Biochemist: A loop aspartate sits beside a cluster of phenylalanines and leucines in our target, a HIT domain-containing protein from Cryptophyceae.

The target is: MSESLFSMLMRVRPGNFPEQIVYEDEKVMAFLDKFPQVDGHTLVVPKEQVEKVHEMSGETAAAVGAALSKVAAKVVAATGCADYNVICNNGKISGQEVPHVHFHIIPRREGDYTSSWAKSIEENRATGNPRPEKLPDEGAFTGKLATMRDAIRS

The starting nanobody is: DVQLVESGGGLVNPGGSLRLSCAASGRSFSLENMGWFRQAPGKEREFVVAIDPVGDTRDAVSLEGRFTISRDNAKNTVYLQINSLRPEDTAVYYCASADLSRFSGPRYAEFYDYWGQGTLVTVSS

Predicted starting complex, target first:
Amino acid sequence: MSESLFSMLMRVRPGNFPEQIVYEDEKVMAFLDKFPQVDGHTLVVPKEQVEKVHEMSGETAAAVGAALSKVAAKVVAATGCADYNVICNNGKISGQEVPHVHFHIIPRREGDYTSSWAKSIEENRATGNPRPEKLPDEGAFTGKLATMRDAIRS
Amino acid sequence: DVQLVESGGGLVNPGGSLRLSCAASGRSFSLENMGWFRQAPGKEREFVVAIDPVGDTRDAVSLEGRFTISRDNAKNTVYLQINSLRPEDTAVYYCASADLSRFSGPRYAEFYDYWGQGTLVTVSS
């Protein structure tokens, strides 16, 4: 198995990627996407490179569970959204685009999509996710994304 | 800064094949997401294919696998192989790049920071 995109990101930490990190421990990193589905969309990613949730070691699975609880609490506090999805896509048919197991925390608001999550998986596979706003310039980690990062980290 | 220069466009017959090249200069090419888009006369720019720094690719489903992206990091070049060309493939083809730290949404033009000036492909009718 060749190195995944997430393993490369965690190893190389290129450019301003370290500014996207909102949580890290020995086994897990959580970070923002510069092109998120919604404000506060956060990824929780184990450092162990396996593709699917059932392939994680017991130690990694436990660390992910603990990290999900901590990061979700921070995302709730930062966004004010009491409701959210935690989603892990396993395999291309299910919408997994990076073959490295990862968990999305997606804050939800009344009326924020017209489609069910099942339709969103299909849309990701065919056309990509709906995007609420254009990302800031690569060299400028400021504005809304930086504010959200700071709120989650606090 | 990243500069992108496309080449390889021209006039081709239906059913033919063509290989476009995009030469990149500037910062570390091996750490960039690369994509190809096209724009036919009177139409919006549309996604064709993309490749990430670890070699994973995405393509537009509507193009039925006729478009293949590859990269040569030693030459700082990304390629677009176009097979079974049709008159509706006539368009200006654009190369685009974005930082490694963007990893969802390469199908959207807004994902990309840098763009080439384009190369014209004309498929005779």

Structural biologist: Every structure here is a model, and every binding effect is computed from those models rather than measured. That aspartate is target Asp33, which meets the binder's CDR3 loop.

Biochemist: What does Asp56→Tyr do in the binder's CDR2?

Structural biologist: It is predicted to improve binding. The aspartate only grazes target Pro99, while tyrosine lies against Lys92, Glu97 and Pro99, so the ring probably helps by covering more surface. This mutant becomes the running best.

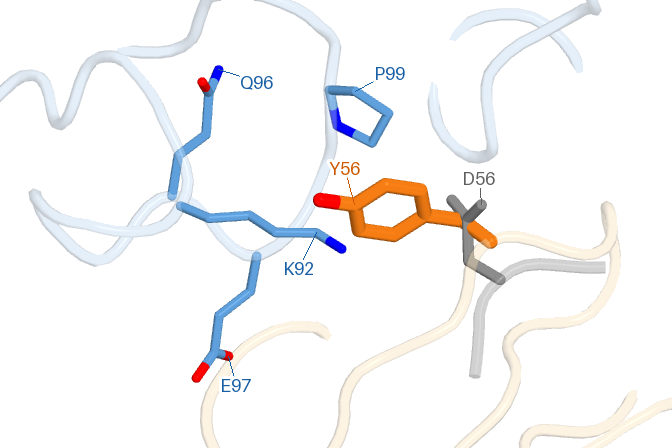
Asp56→Tyr, old side chain gray and new orange, with target Lys92, Glu97 and Pro99 in blue. The close-ups each come from a single predicted structure, whose polar contacts are dashed; only those that persist from model to model count as bonds in the text.

Biochemist: And Ser101→Asn, Pro106→Tyr and Phe111→Asn in CDR3?

Structural biologist: Computed binding falls sharply. Asn101 still hydrogen-bonds to target Gln20, Asn111 still meets target Phe35, and Tyr106 rests on target Glu97. These contacts don't explain the drop, and the changes are discarded.

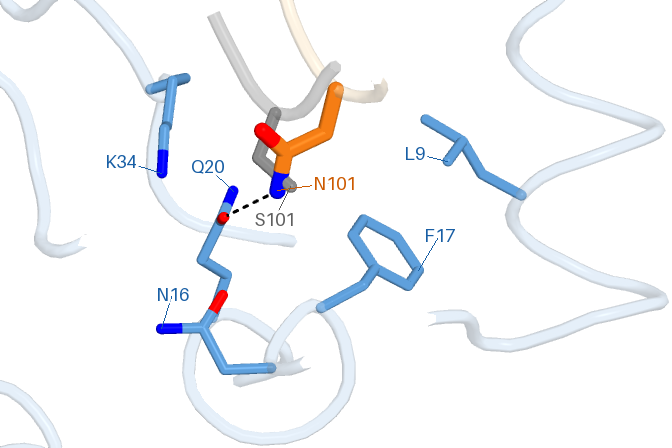
Ser101→Asn with target Gln20 and Lys34.

Biochemist: What about Arg102→Thr?

Structural biologist: Predicted binding holds level, so it isn't kept. Arginine lies against target Lys34 and Phe35, whereas threonine meets Lys134, apparently an even trade.

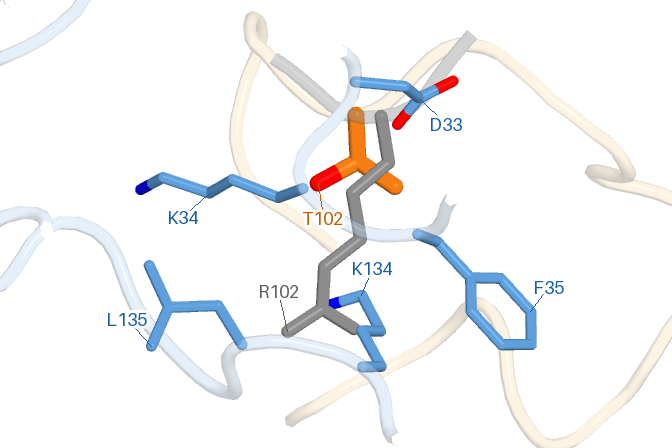
Arg102→Thr with target Lys34, Phe35 and Lys134.

Biochemist: And Phe103→Tyr?

Structural biologist: That is predicted to impair binding. Phenylalanine nestles among target Leu5, Phe6, Leu9, Phe31 and Leu43, and its backbone hydrogen-bonds to Asp33. Tyrosine loses that bond and the Leu5 contact. Its hydroxyl probably suits this oily pocket poorly, and phenylalanine stays.

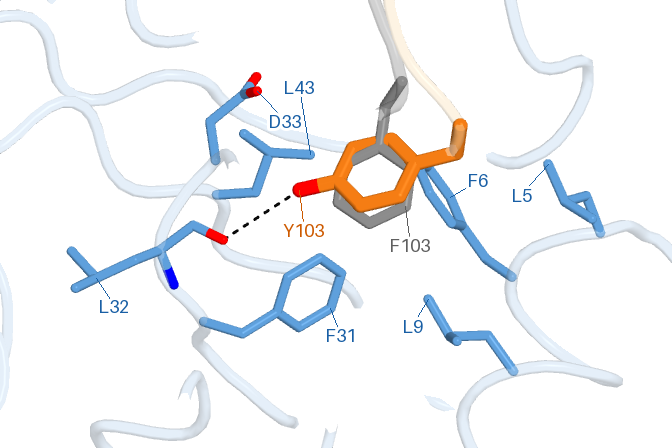
Phe103→Tyr with target Leu5, Phe6, Phe31 and Asp33.

Biochemist: How does Ser101→Phe fare?

Structural biologist: Computed binding hardly moves, so serine stays. The ring adds contacts with target Leu9, Pro14 and Phe17 and preserves the backbone bond to Lys34. Losing serine's hydrogen bond to Gln20 may cancel the gain.

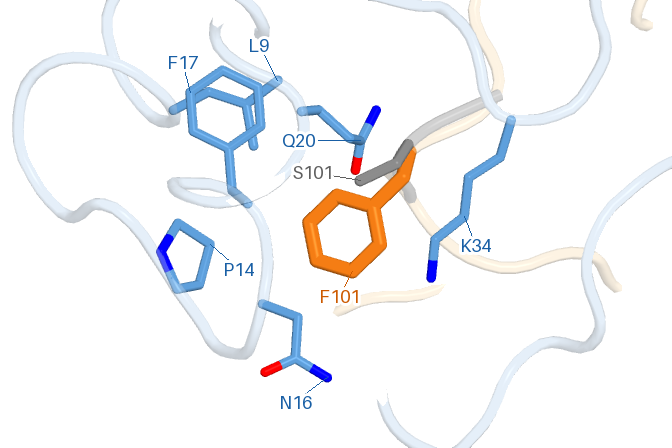
Ser101→Phe with target Pro14, Phe17 and Gln20.

Biochemist: And Arg102→Ser?

Structural biologist: Predicted binding is essentially unchanged, as is the running best. Serine only brushes target Lys34 and Phe35, suggesting that arginine's closer contact with them is dispensable.

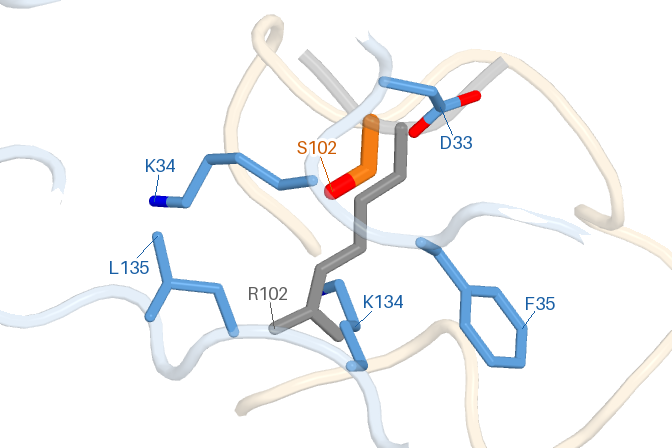
Arg102→Ser with target Lys34 and Phe35.

Biochemist: What of Leu100→Val, Arg107→Trp and Phe111→Asn?

Structural biologist: Together they are predicted to impair binding, and are dropped. Val100 touches more of the target's hydrophobic patch and Trp107 leans on target Glu97, but the binder shifts, and its Arg27 loses salt bridges to target Asp137 and Glu138. That may outweigh the added packing.

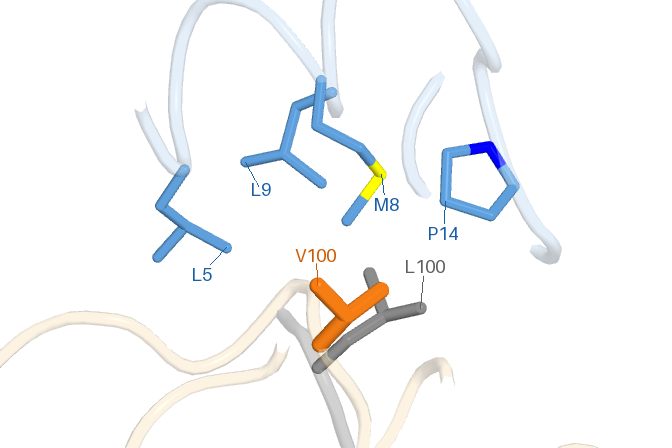
Leu100→Val with target Leu5, Met8, Leu9 and Pro14.

Biochemist: And Arg58→Glu, Tyr108→Leu and Phe111→Asn?

Structural biologist: Computed binding drops steeply, so none is kept. The mutant cannot be placed reliably, leaving its contacts unknown. In the running best, Arg58 hydrogen-bonds to target Glu97's backbone and Tyr108 to target Glu122. Glutamate near Glu97 could be repelled, and leucine lacks tyrosine's hydroxyl.

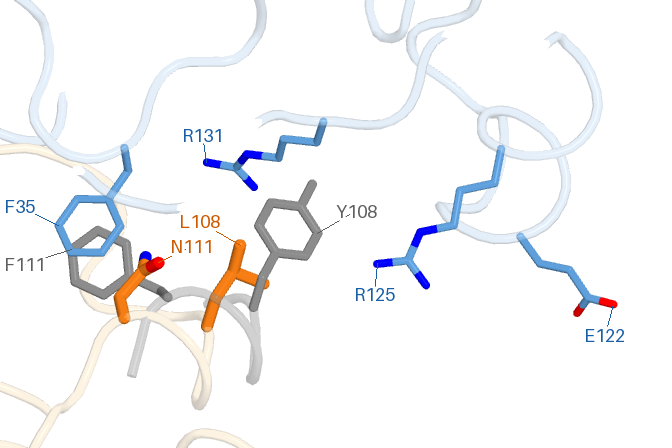
Tyr108→Leu and Phe111→Asn with target Phe35, Glu122 and Arg125.

Biochemist: What does Ser104→Gln do?

Structural biologist: It leaves predicted binding about the same and isn't adopted. Glutamine keeps the backbone bond to target Asp33 but loses serine's other bond there, perhaps offset by new contacts with target Arg131 and His104.

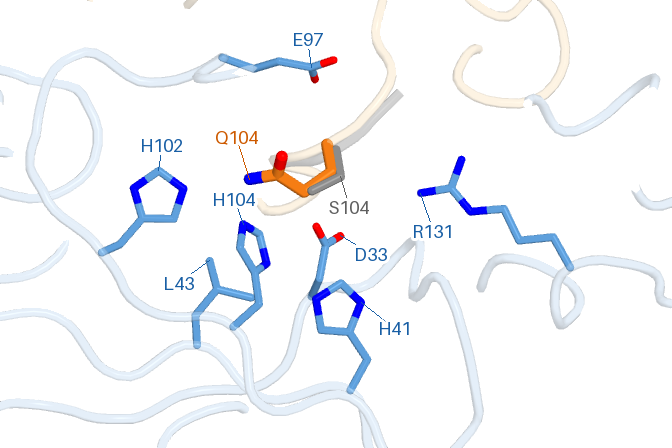
Ser104→Gln with target Asp33, His104 and Arg131.

Biochemist: And Ala98→Tyr, Arg102→Thr and Phe111→Asn?

Structural biologist: Computed binding goes up, making this the running best. Target Lys134 gains hydrogen bonds from Thr102 and the Asn111 backbone, plus a salt bridge from binder Asp99, which leaves target Lys34. Tyr98 only skims Lys134. This polar network plausibly helps, but no single change earns the credit, and Thr102 alone is neutral.

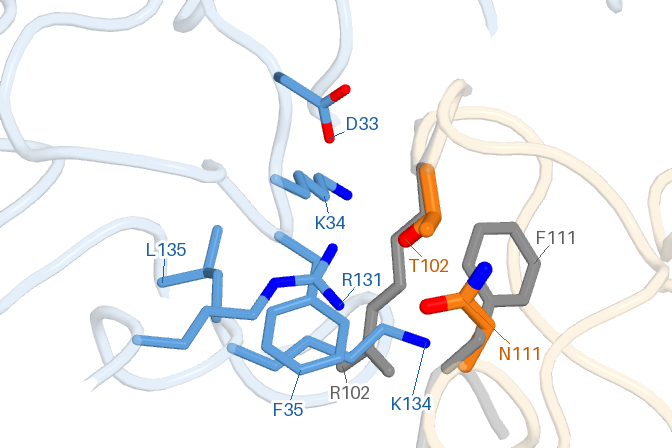
Arg102→Thr and Phe111→Asn with target Phe35 and Lys134.

Biochemist: How about Ser28→His in CDR1, with Ser101→His and Phe103→Trp?

Structural biologist: They are predicted to impair binding severely, and are set aside. His28 makes no lasting contact, and His101 loses serine's bonds to target Gln20 and Lys34. Trp103 leaves the oily pocket for target Gln37, His41 and His104, possibly because it is too bulky.

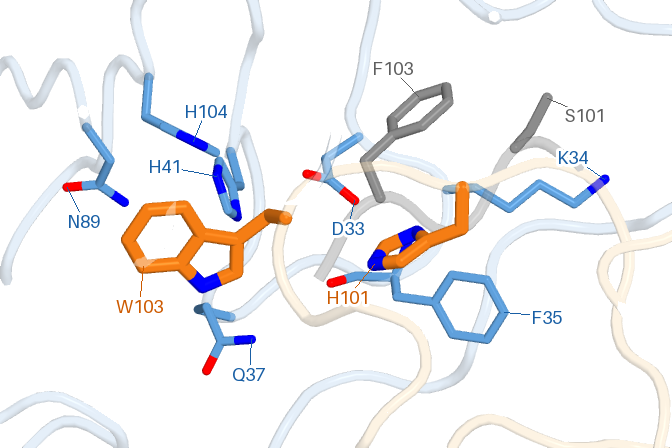
Phe103→Trp and Ser101→His with target Lys34, Gln37 and His41.

Biochemist: And Phe103→Tyr on this running best?

Structural biologist: Computed binding goes down again, so phenylalanine remains. The same target Leu5 contact and Asp33 bond disappear, reinforcing the inference that the hydroxyl disturbs the fit.

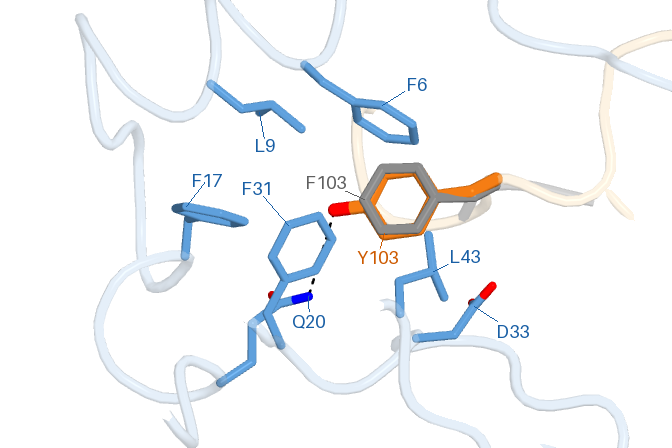
Phe103→Tyr with target Phe6, Leu9, Phe31 and Asp33.

Biochemist: What about Ser101→Tyr, Thr102→Asp and Phe103→Gly?

Structural biologist: Computed binding plunges, and the running best stands. The binder shifts, Tyr101 loses serine's hydrogen bonds, Asp102 sits near the like-charged target Asp33, and glycine has no side chain to fill the pocket. Any of these could contribute.

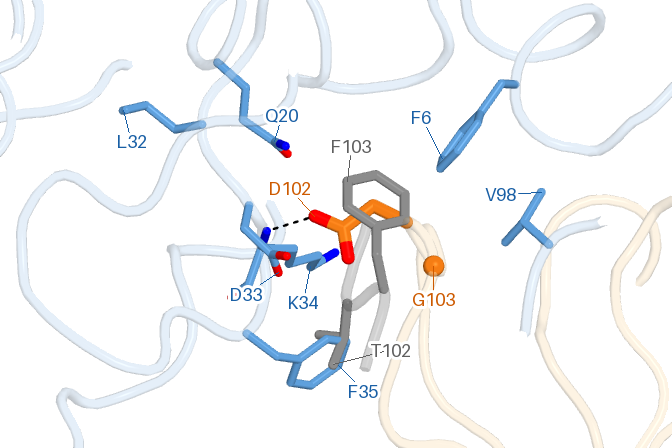
Phe103→Gly and Thr102→Asp with target Phe6, Asp33 and Lys34.

Biochemist: And Tyr114→Arg?

Structural biologist: No real difference in binding is predicted, so tyrosine stays. It only grazes target Asp137, and arginine finds no steady partner, as befits a peripheral position.

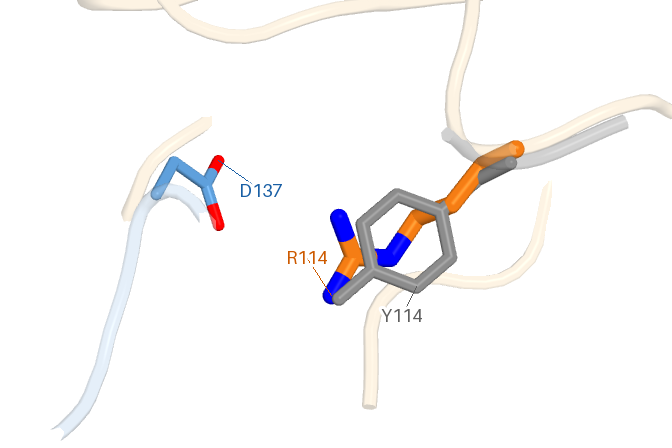
Tyr114→Arg with target Asp137.

Biochemist: What of Asp99→Gly, Tyr108→Lys and Tyr114→Ser?

Structural biologist: They are predicted to impair binding greatly. Gly99 forfeits the salt bridge to target Lys134. Lys108 gives up tyrosine's packing against target Ile121 and Glu122 and approaches the positive Arg131. Both seem likelier causes than Ser114, which lies away from the contact surface.

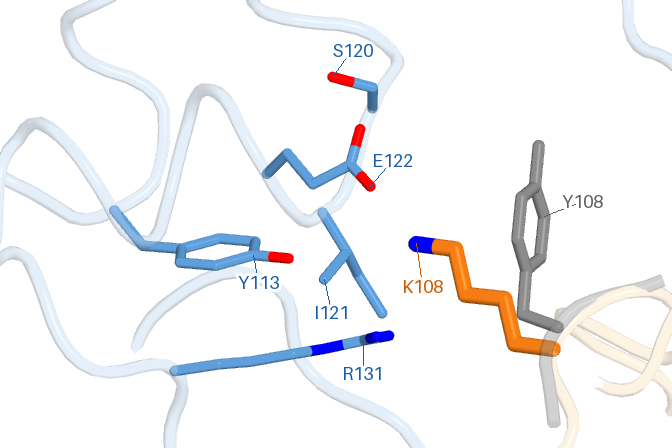
Tyr108→Lys with target Ile121, Glu122 and Arg131.

Biochemist: Which design is best overall?

Structural biologist: The one carrying Asp56→Tyr, Ala98→Tyr, Arg102→Thr and Phe111→Asn. Its predicted binding is far better than the starting nanobody's, and its interface is modelled with confidence.

Its sequence is: DVQLVESGGGLVNPGGSLRLSCAASGRSFSLENMGWFRQAPGKEREFVVAIDPVGYTRDAVSLEGRFTISRDNAKNTVYLQINSLRPEDTAVYYCASYDLSTFSGPRYAENYDYWGQGTLVTVSS

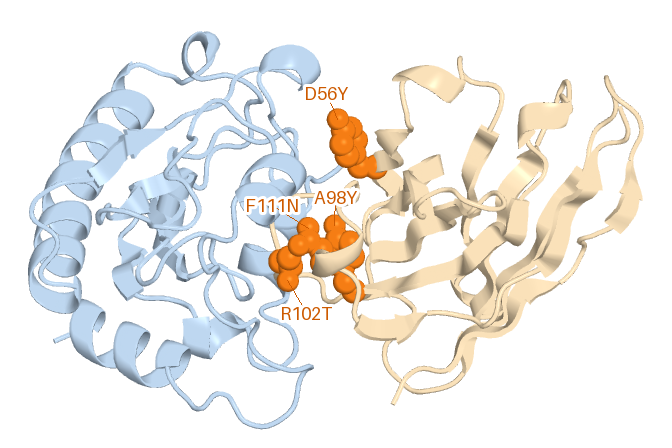
The final complex, target pale blue and binder pale orange, with changed side chains as orange spheres.

Biochemist: So what does this target want from a binder?

Structural biologist: The predictions favor phenylalanine at binder position 103, filling the hydrophobic pocket, and tyrosine at 56, against target Lys92 and Pro99. They also favor a polar group, binder Asp99, Thr102 and Asn111, around target Lys134. Less directly, they support keeping binder Arg27 and Arg58 near target glutamates, and Tyr108 against the target helix. Binder positions 101, 102, 104 and 114 tolerate the single changes tried. Avoid tyrosine at 103 and, judging from combined changes, tryptophan or glycine there, or like charges beside target Asp33 and Arg131.